# Designing a minibinder against a chagasin domain protein

The target is the proteinase inhibitor I42 chagasin domain-containing protein from Rhodocyclales.

Target sequence: MAMKRWFVVLGLASLLNGCAPSLFPVEMPVTASLSDSGGTASLIPYQPLVVRLPTNPSTGYVWSYTVTGDDVLRLDTVTGEAPAPDGMVGVPGLEVWSFRAQGTGRAVLTYIYARPWEKNTLPAKIFTLTVVVSPAR

Starting binder sequence: SDEELLKEVEDFFAEEYEKLAKLQQRIVKRMRKKGKGKKMDKMITKVNWMFLYMARAMMNMEKRLLKMMRKAMKQ

The two are predicted to dock like this:
């Protein structure tokens, strides 16, 4: 009796101290870039969506977005990634927009790249992405 | 009118975005006069990103304010 309980405790300690296989689901983020504009992203609930958009912070142009359709996306973070090392003059940086799927349904994510004070001008860039969130199977 | 007040808010923020961009240009111009090279280029890059984040924070506040105003005006 005591020896069996000792082995169970040792086995649990080994699992806690060792490199055990992950028991959590691996939910790979869906990624999209400017070249994916007009496409569709398929997600399950709570799956991340990462949108990577080229950005030159020196120009006054700013990405802004709207979402139409079902309330299926939550924005978690926006971060900037600096351009390549100094020898790569003129290479834009990236903004990384991290969303998380919520609920189920369909939405359209629309981004425009514009200077917010320049009225009556067309956006310099437009990005659209249809997002479909379906139940996990 | 309610529509005029919404436009006043939009115009206020548009002017502030332009002021921010002009200040950024003045700061970067001054920094370039102080020095050239990789170290200065890295500092200017950081300043440019700081200004972008400030502009985005203001745009988020404008969006939230306008949403609240429109909700209140539907009553």

However plausible, the structures and binding effects described here are computed predictions, not measurements.

## W49->F

The starting binder is the first template. Its W49, in helix 2, rests against target T55, P57, G80 and E95. Replacement with phenylalanine is computed to be unfavorable. F49 keeps T55, P57 and G80 but trades E95 for E81, suggesting that the larger indole covers this patch better. W49 stays.

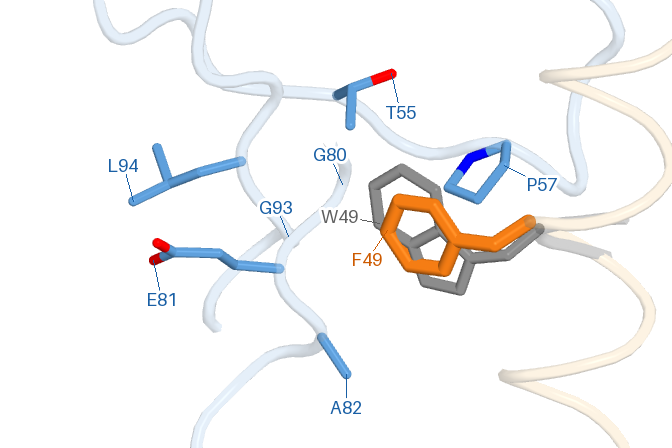
W49->F, with the old side chain gray, the new one orange, and target residues including T55, P57, G80 and E81 blue. These views use one predicted model apiece and draw its polar contacts as dashes; the text follows the consensus of the predictions, so the two can differ.

## A14->F

In helix 1, binder A14 lies against target W117. The predicted effect of phenylalanine here is negative. F14 touches both W117 and K119, and binder R56 gains contact with target V62. The ring may fit awkwardly despite the added contact, and the template keeps alanine.

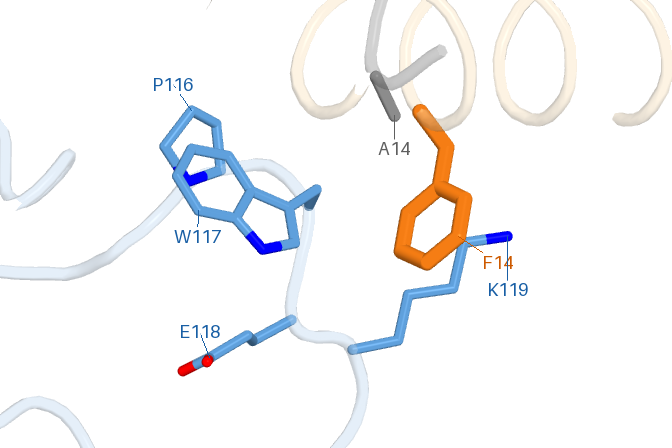
A14->F beside target P116, W117, E118 and K119.

## Q24->N

Binder Q24, in helix 1, hydrogen bonds to the backbone of target P57. With asparagine, predicted affinity falls sharply. N24 only grazes P57 and S58, and binder N48 loses contact with S58, although binder Q25 gains a hydrogen bond to that residue's backbone. An amide one methylene shorter probably cannot reach the original partner. Q24 is retained.

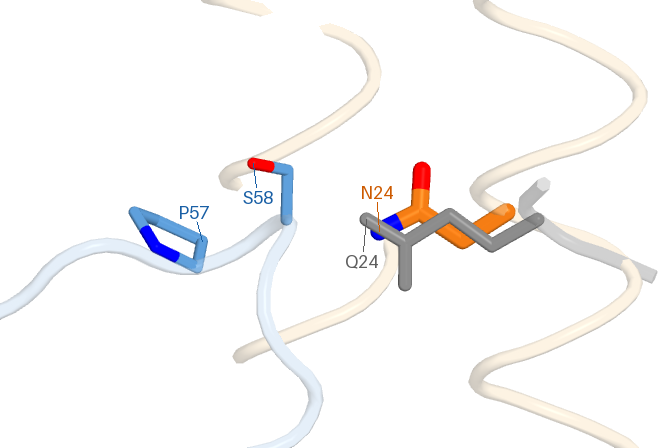
Q24->N near target P57 and S58.

## M59->Y

Binder M59, in helix 2, sits against target V62 and P116. Tyrosine is predicted to be strongly deleterious. This variant yields no reliable model of the complex, so its contacts cannot be read. A rigid phenol may be unable to settle where flexible methionine fits. The template is unchanged.

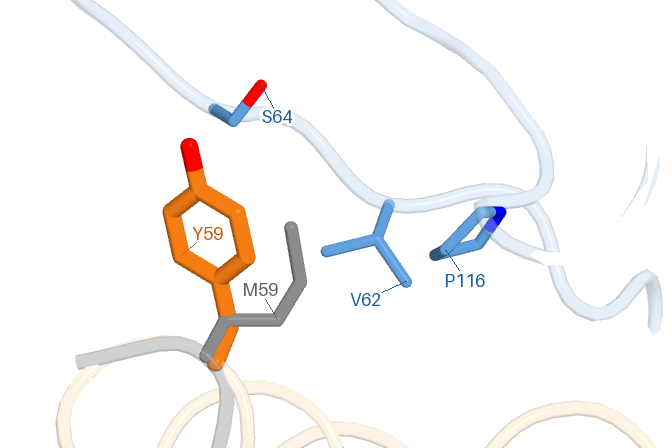
M59->Y with target V62, S64 and P116.

## A55->I

Binder A55, in helix 2, makes only glancing contact with target V62. Isoleucine is predicted to be beneficial. I55 brushes V62 and P116, while neighboring binder R56 now rests on V62. The larger aliphatic group plausibly fills space beside these nonpolar residues, though such light contacts leave the reason uncertain. This variant becomes the template.

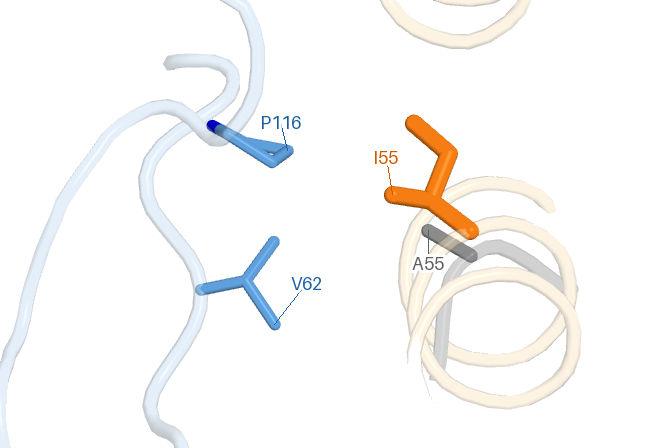
A55->I alongside target V62 and P116.

## L52->Q

In the new template, L52 of helix 2 contacts target T55, P57 and V62. Predicted affinity falls when it becomes glutamine. Q52 keeps P57 and hydrogen bonds to target T55 and E95, but leaves V62, and binder W49 loses contact with E95. The new bonds probably do not repay the cost of removing water from an amide. Leucine stays.

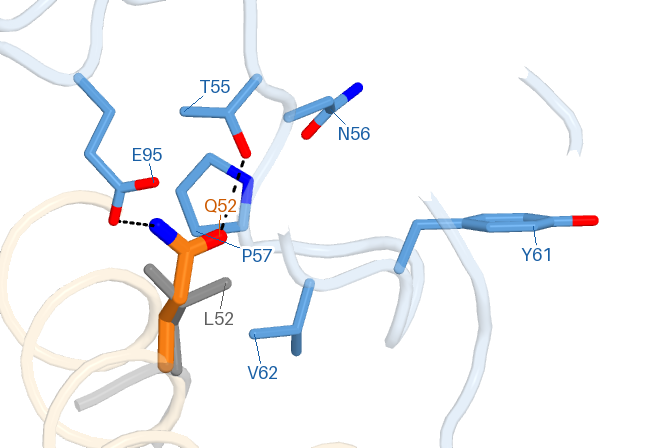
L52->Q among target T55, P57, V62 and E95.

## L52->S

Serine next replaces the same leucine, which lies against target T55, P57 and V62. The replacement is computed to be unfavorable. S52 merely skims target P57 and E95. Taken together, serine and glutamine suggest that this position needs nonpolar bulk, and the template keeps L52.

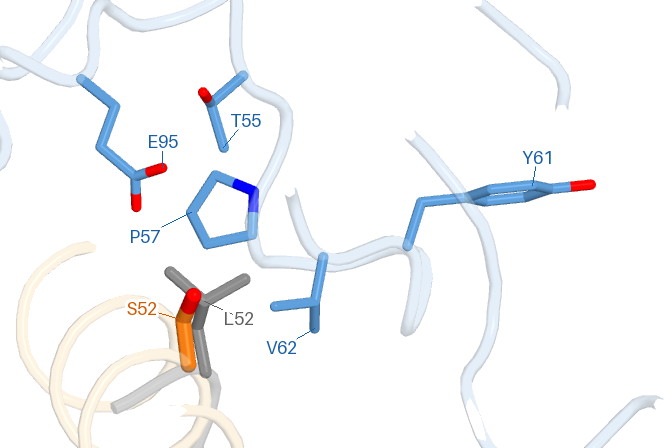
L52->S with target T55, P57, V62 and E95.

## E18->M

Binder E18, in helix 1, leans on target W117. Methionine is predicted to be neutral. M18 meets the same ring, so the contact probably depends on the side-chain carbons that both residues offer, with charge mattering little. The replacement is not carried forward.

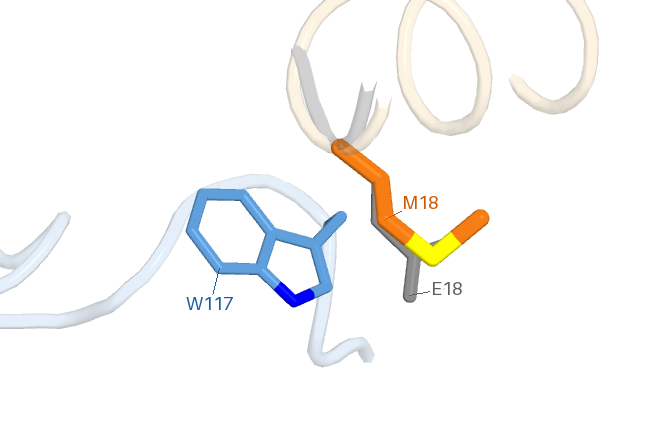
E18->M next to target W117.

## D11->K

Binder D11, in helix 1, forms a salt bridge with target K119, and lysine reverses its charge. Predicted affinity is essentially unchanged. K11 finds no lasting partner, binder Y53 gains a hydrogen bond to target E95, and binder L52 loses target V62. The bridge may be worth little, as is common at protein surfaces, or the changes may cancel. D11 remains.

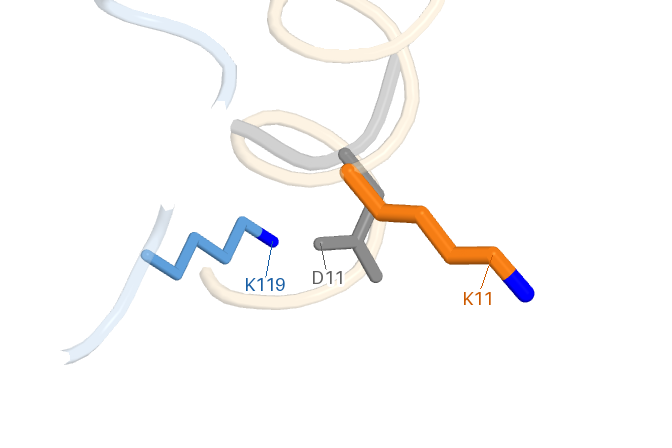
D11->K and target K119.

## M59->Y with I55 present

Tyrosine again replaces binder M59, which still touches target V62 and P116 in the template containing I55. The predicted effect is strongly negative. Y59 contacts target S64 and P116 but not V62. Binder I55 settles onto P116, while binder K63 loses its hydrogen bond to the backbone of target Y65. The results in both templates suggest that the ring fits this site poorly. M59 stays.

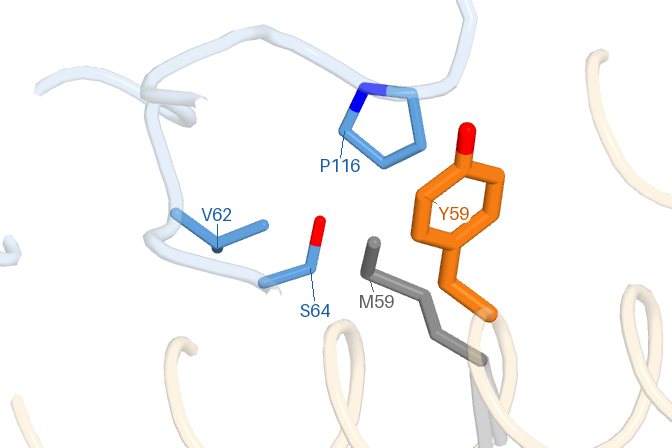
M59->Y near target V62, S64 and P116.

## E10->A

Binder E10, in helix 1, is only in faint contact with target K119. Trimming it to alanine has a negligible predicted effect. A10 is equally peripheral, so the carboxylate probably contributes little. Binder L52 again loses target V62 without evident cost, suggesting that this contact is dispensable. The template keeps E10.

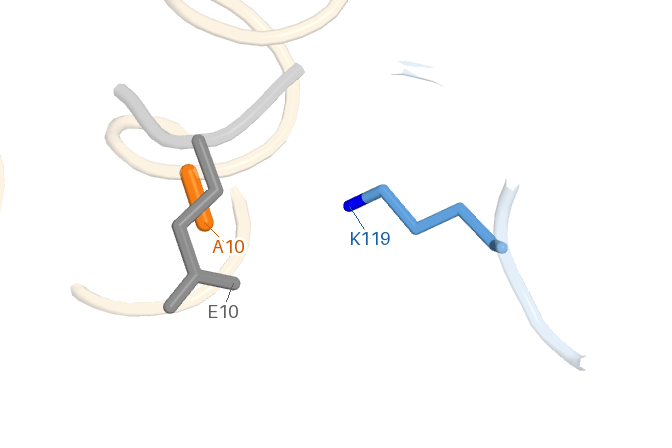
E10->A with target K119.

## A14->Y

Tyrosine now replaces binder A14, whose methyl group meets target W117. This variant is predicted to be deleterious. Y14 contacts W117 and K119 and hydrogen bonds to the W117 backbone, but binder K63 loses its bond to the backbone of target Y65. Both aromatic replacements add local contact yet lower predicted affinity, so bulk here may disturb how the binder sits. A14 is retained.

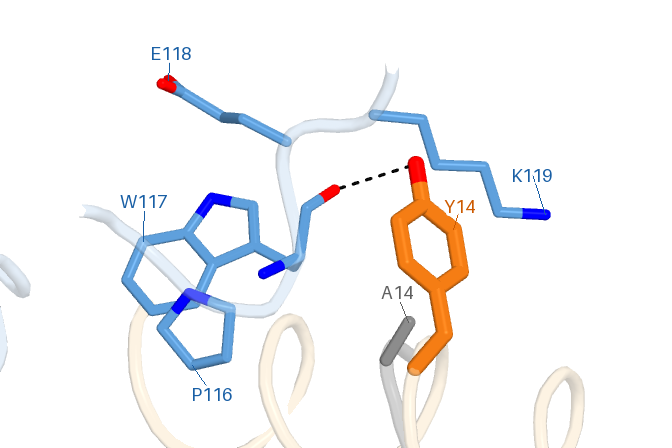
A14->Y beside target P116, W117, E118 and K119.

## R56->L

Binder R56, in helix 2, lies across target V62 and W97, hydrogen bonds to the W63 backbone and forms a salt bridge with E95. Leucine is computed to be highly unfavorable. L56 preserves the nonpolar contacts but makes neither polar interaction. Binder W49 exchanges target E95 for E81, and binder Y53 gains target T79. The guanidinium group is probably what makes arginine so valuable here, and R56 stays.

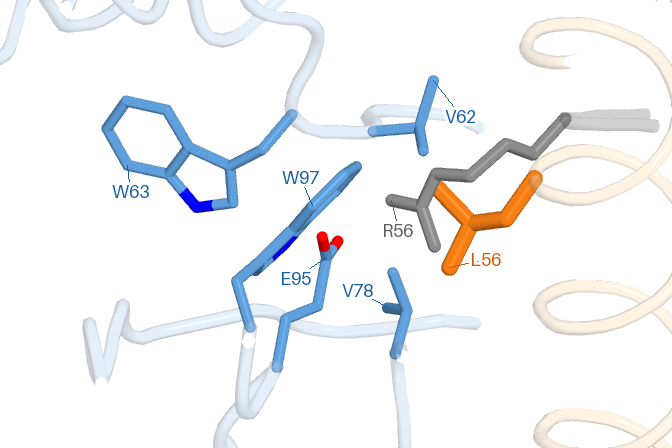
R56->L among target V62, W63, E95 and W97.

## N48->M

Binder N48, in helix 2, nestles against P57 and S58 in a target loop. With methionine, predicted affinity falls steeply. M48 touches the same residues, so the contacts do not explain the result. A short polar side chain may simply suit this loop better. The template is unchanged.

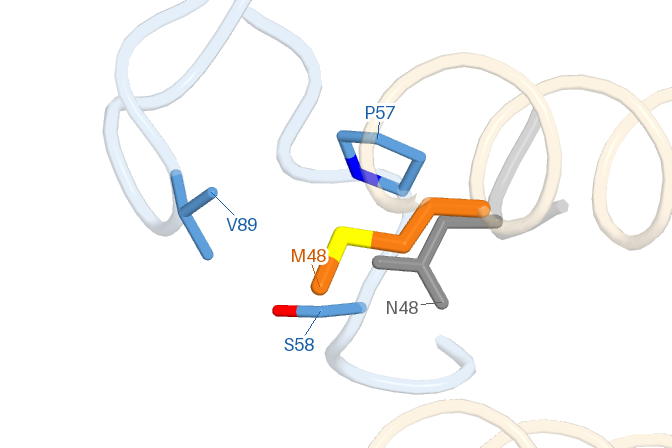
N48->M with target P57, S58 and V89.

## Q24->F

Phenylalanine replaces binder Q24, the hydrogen bond partner of the target P57 backbone. A large negative effect is predicted. F24 has no persistent target contact. Binder N48 loses target S58, and binder W49 leaves T55 and P57 while gaining T79, although binder I55 sits more firmly on V62 and P116. As with asparagine, losing the backbone bond probably loosens the hold on this loop. Q24 remains.

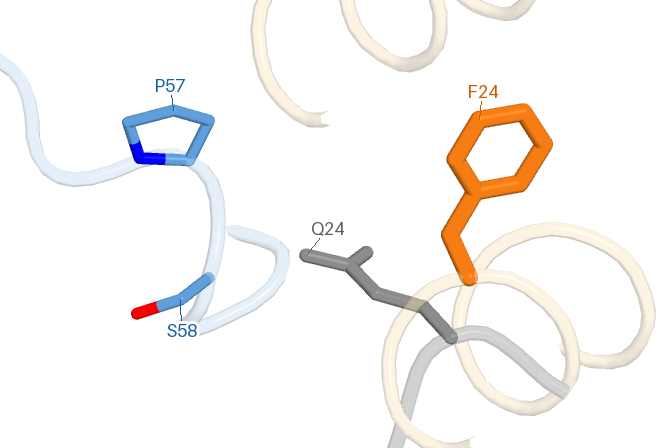
Q24->F near target P57 and S58.

## A21->F

Binder A21, in helix 1, touches target W117. With phenylalanine, predicted affinity rises. F21 keeps W117 and also reaches target T59 and G60. The ring appears to span the space between two target loops, covering surface that a methyl group cannot reach. This variant becomes the template.

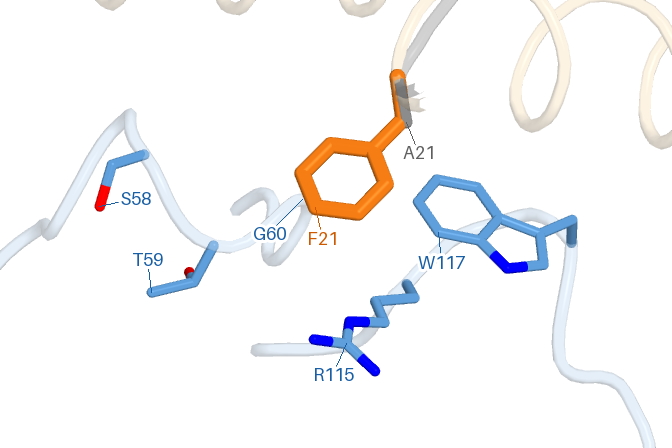
A21->F with target T59, G60 and W117.

## The final design: A55->I and A21->F

The best design carries A55->I and A21->F. It is computed to be far more favorable than the starting binder, and its interface is modelled with confidence.

Final binder sequence: SDEELLKEVEDFFAEEYEKLFKLQQRIVKRMRKKGKGKKMDKMITKVNWMFLYMIRAMMNMEKRLLKMMRKAMKQ

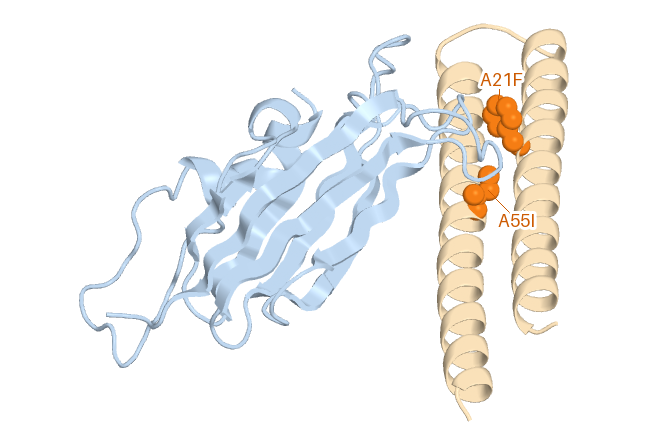
The final complex, with the target pale blue, the binder pale orange, and the side chains from A55->I and A21->F as orange spheres.

The predictions favor a binder that combines well-placed polar groups with fitted nonpolar surface. Judging by the largest losses, binder Q24, N48, R56 and M59 carry the interface. Position 24 favors an amide long enough to reach the target P57 backbone, and position 48 prefers compact asparagine to methionine. Position 56 favors arginine, which engages target E95 and the W63 backbone, while position 59 favors a flexible nonpolar chain against target V62 and P116.

Around these, the predictions favor a broad indole at binder position 49, aliphatic bulk at 52 and 55, and an aromatic ring at 21 that links target W117 with T59 and G60. The acidic residues at binder positions 10, 11 and 18 each appear replaceable. The changes to avoid are aromatic rings at 14, 24 and 59, polar residues at 52, a shorter amide at 24, and loss of the guanidinium group at 56. As positions 14 and 52 show, an added contact or hydrogen bond does not by itself raise predicted affinity.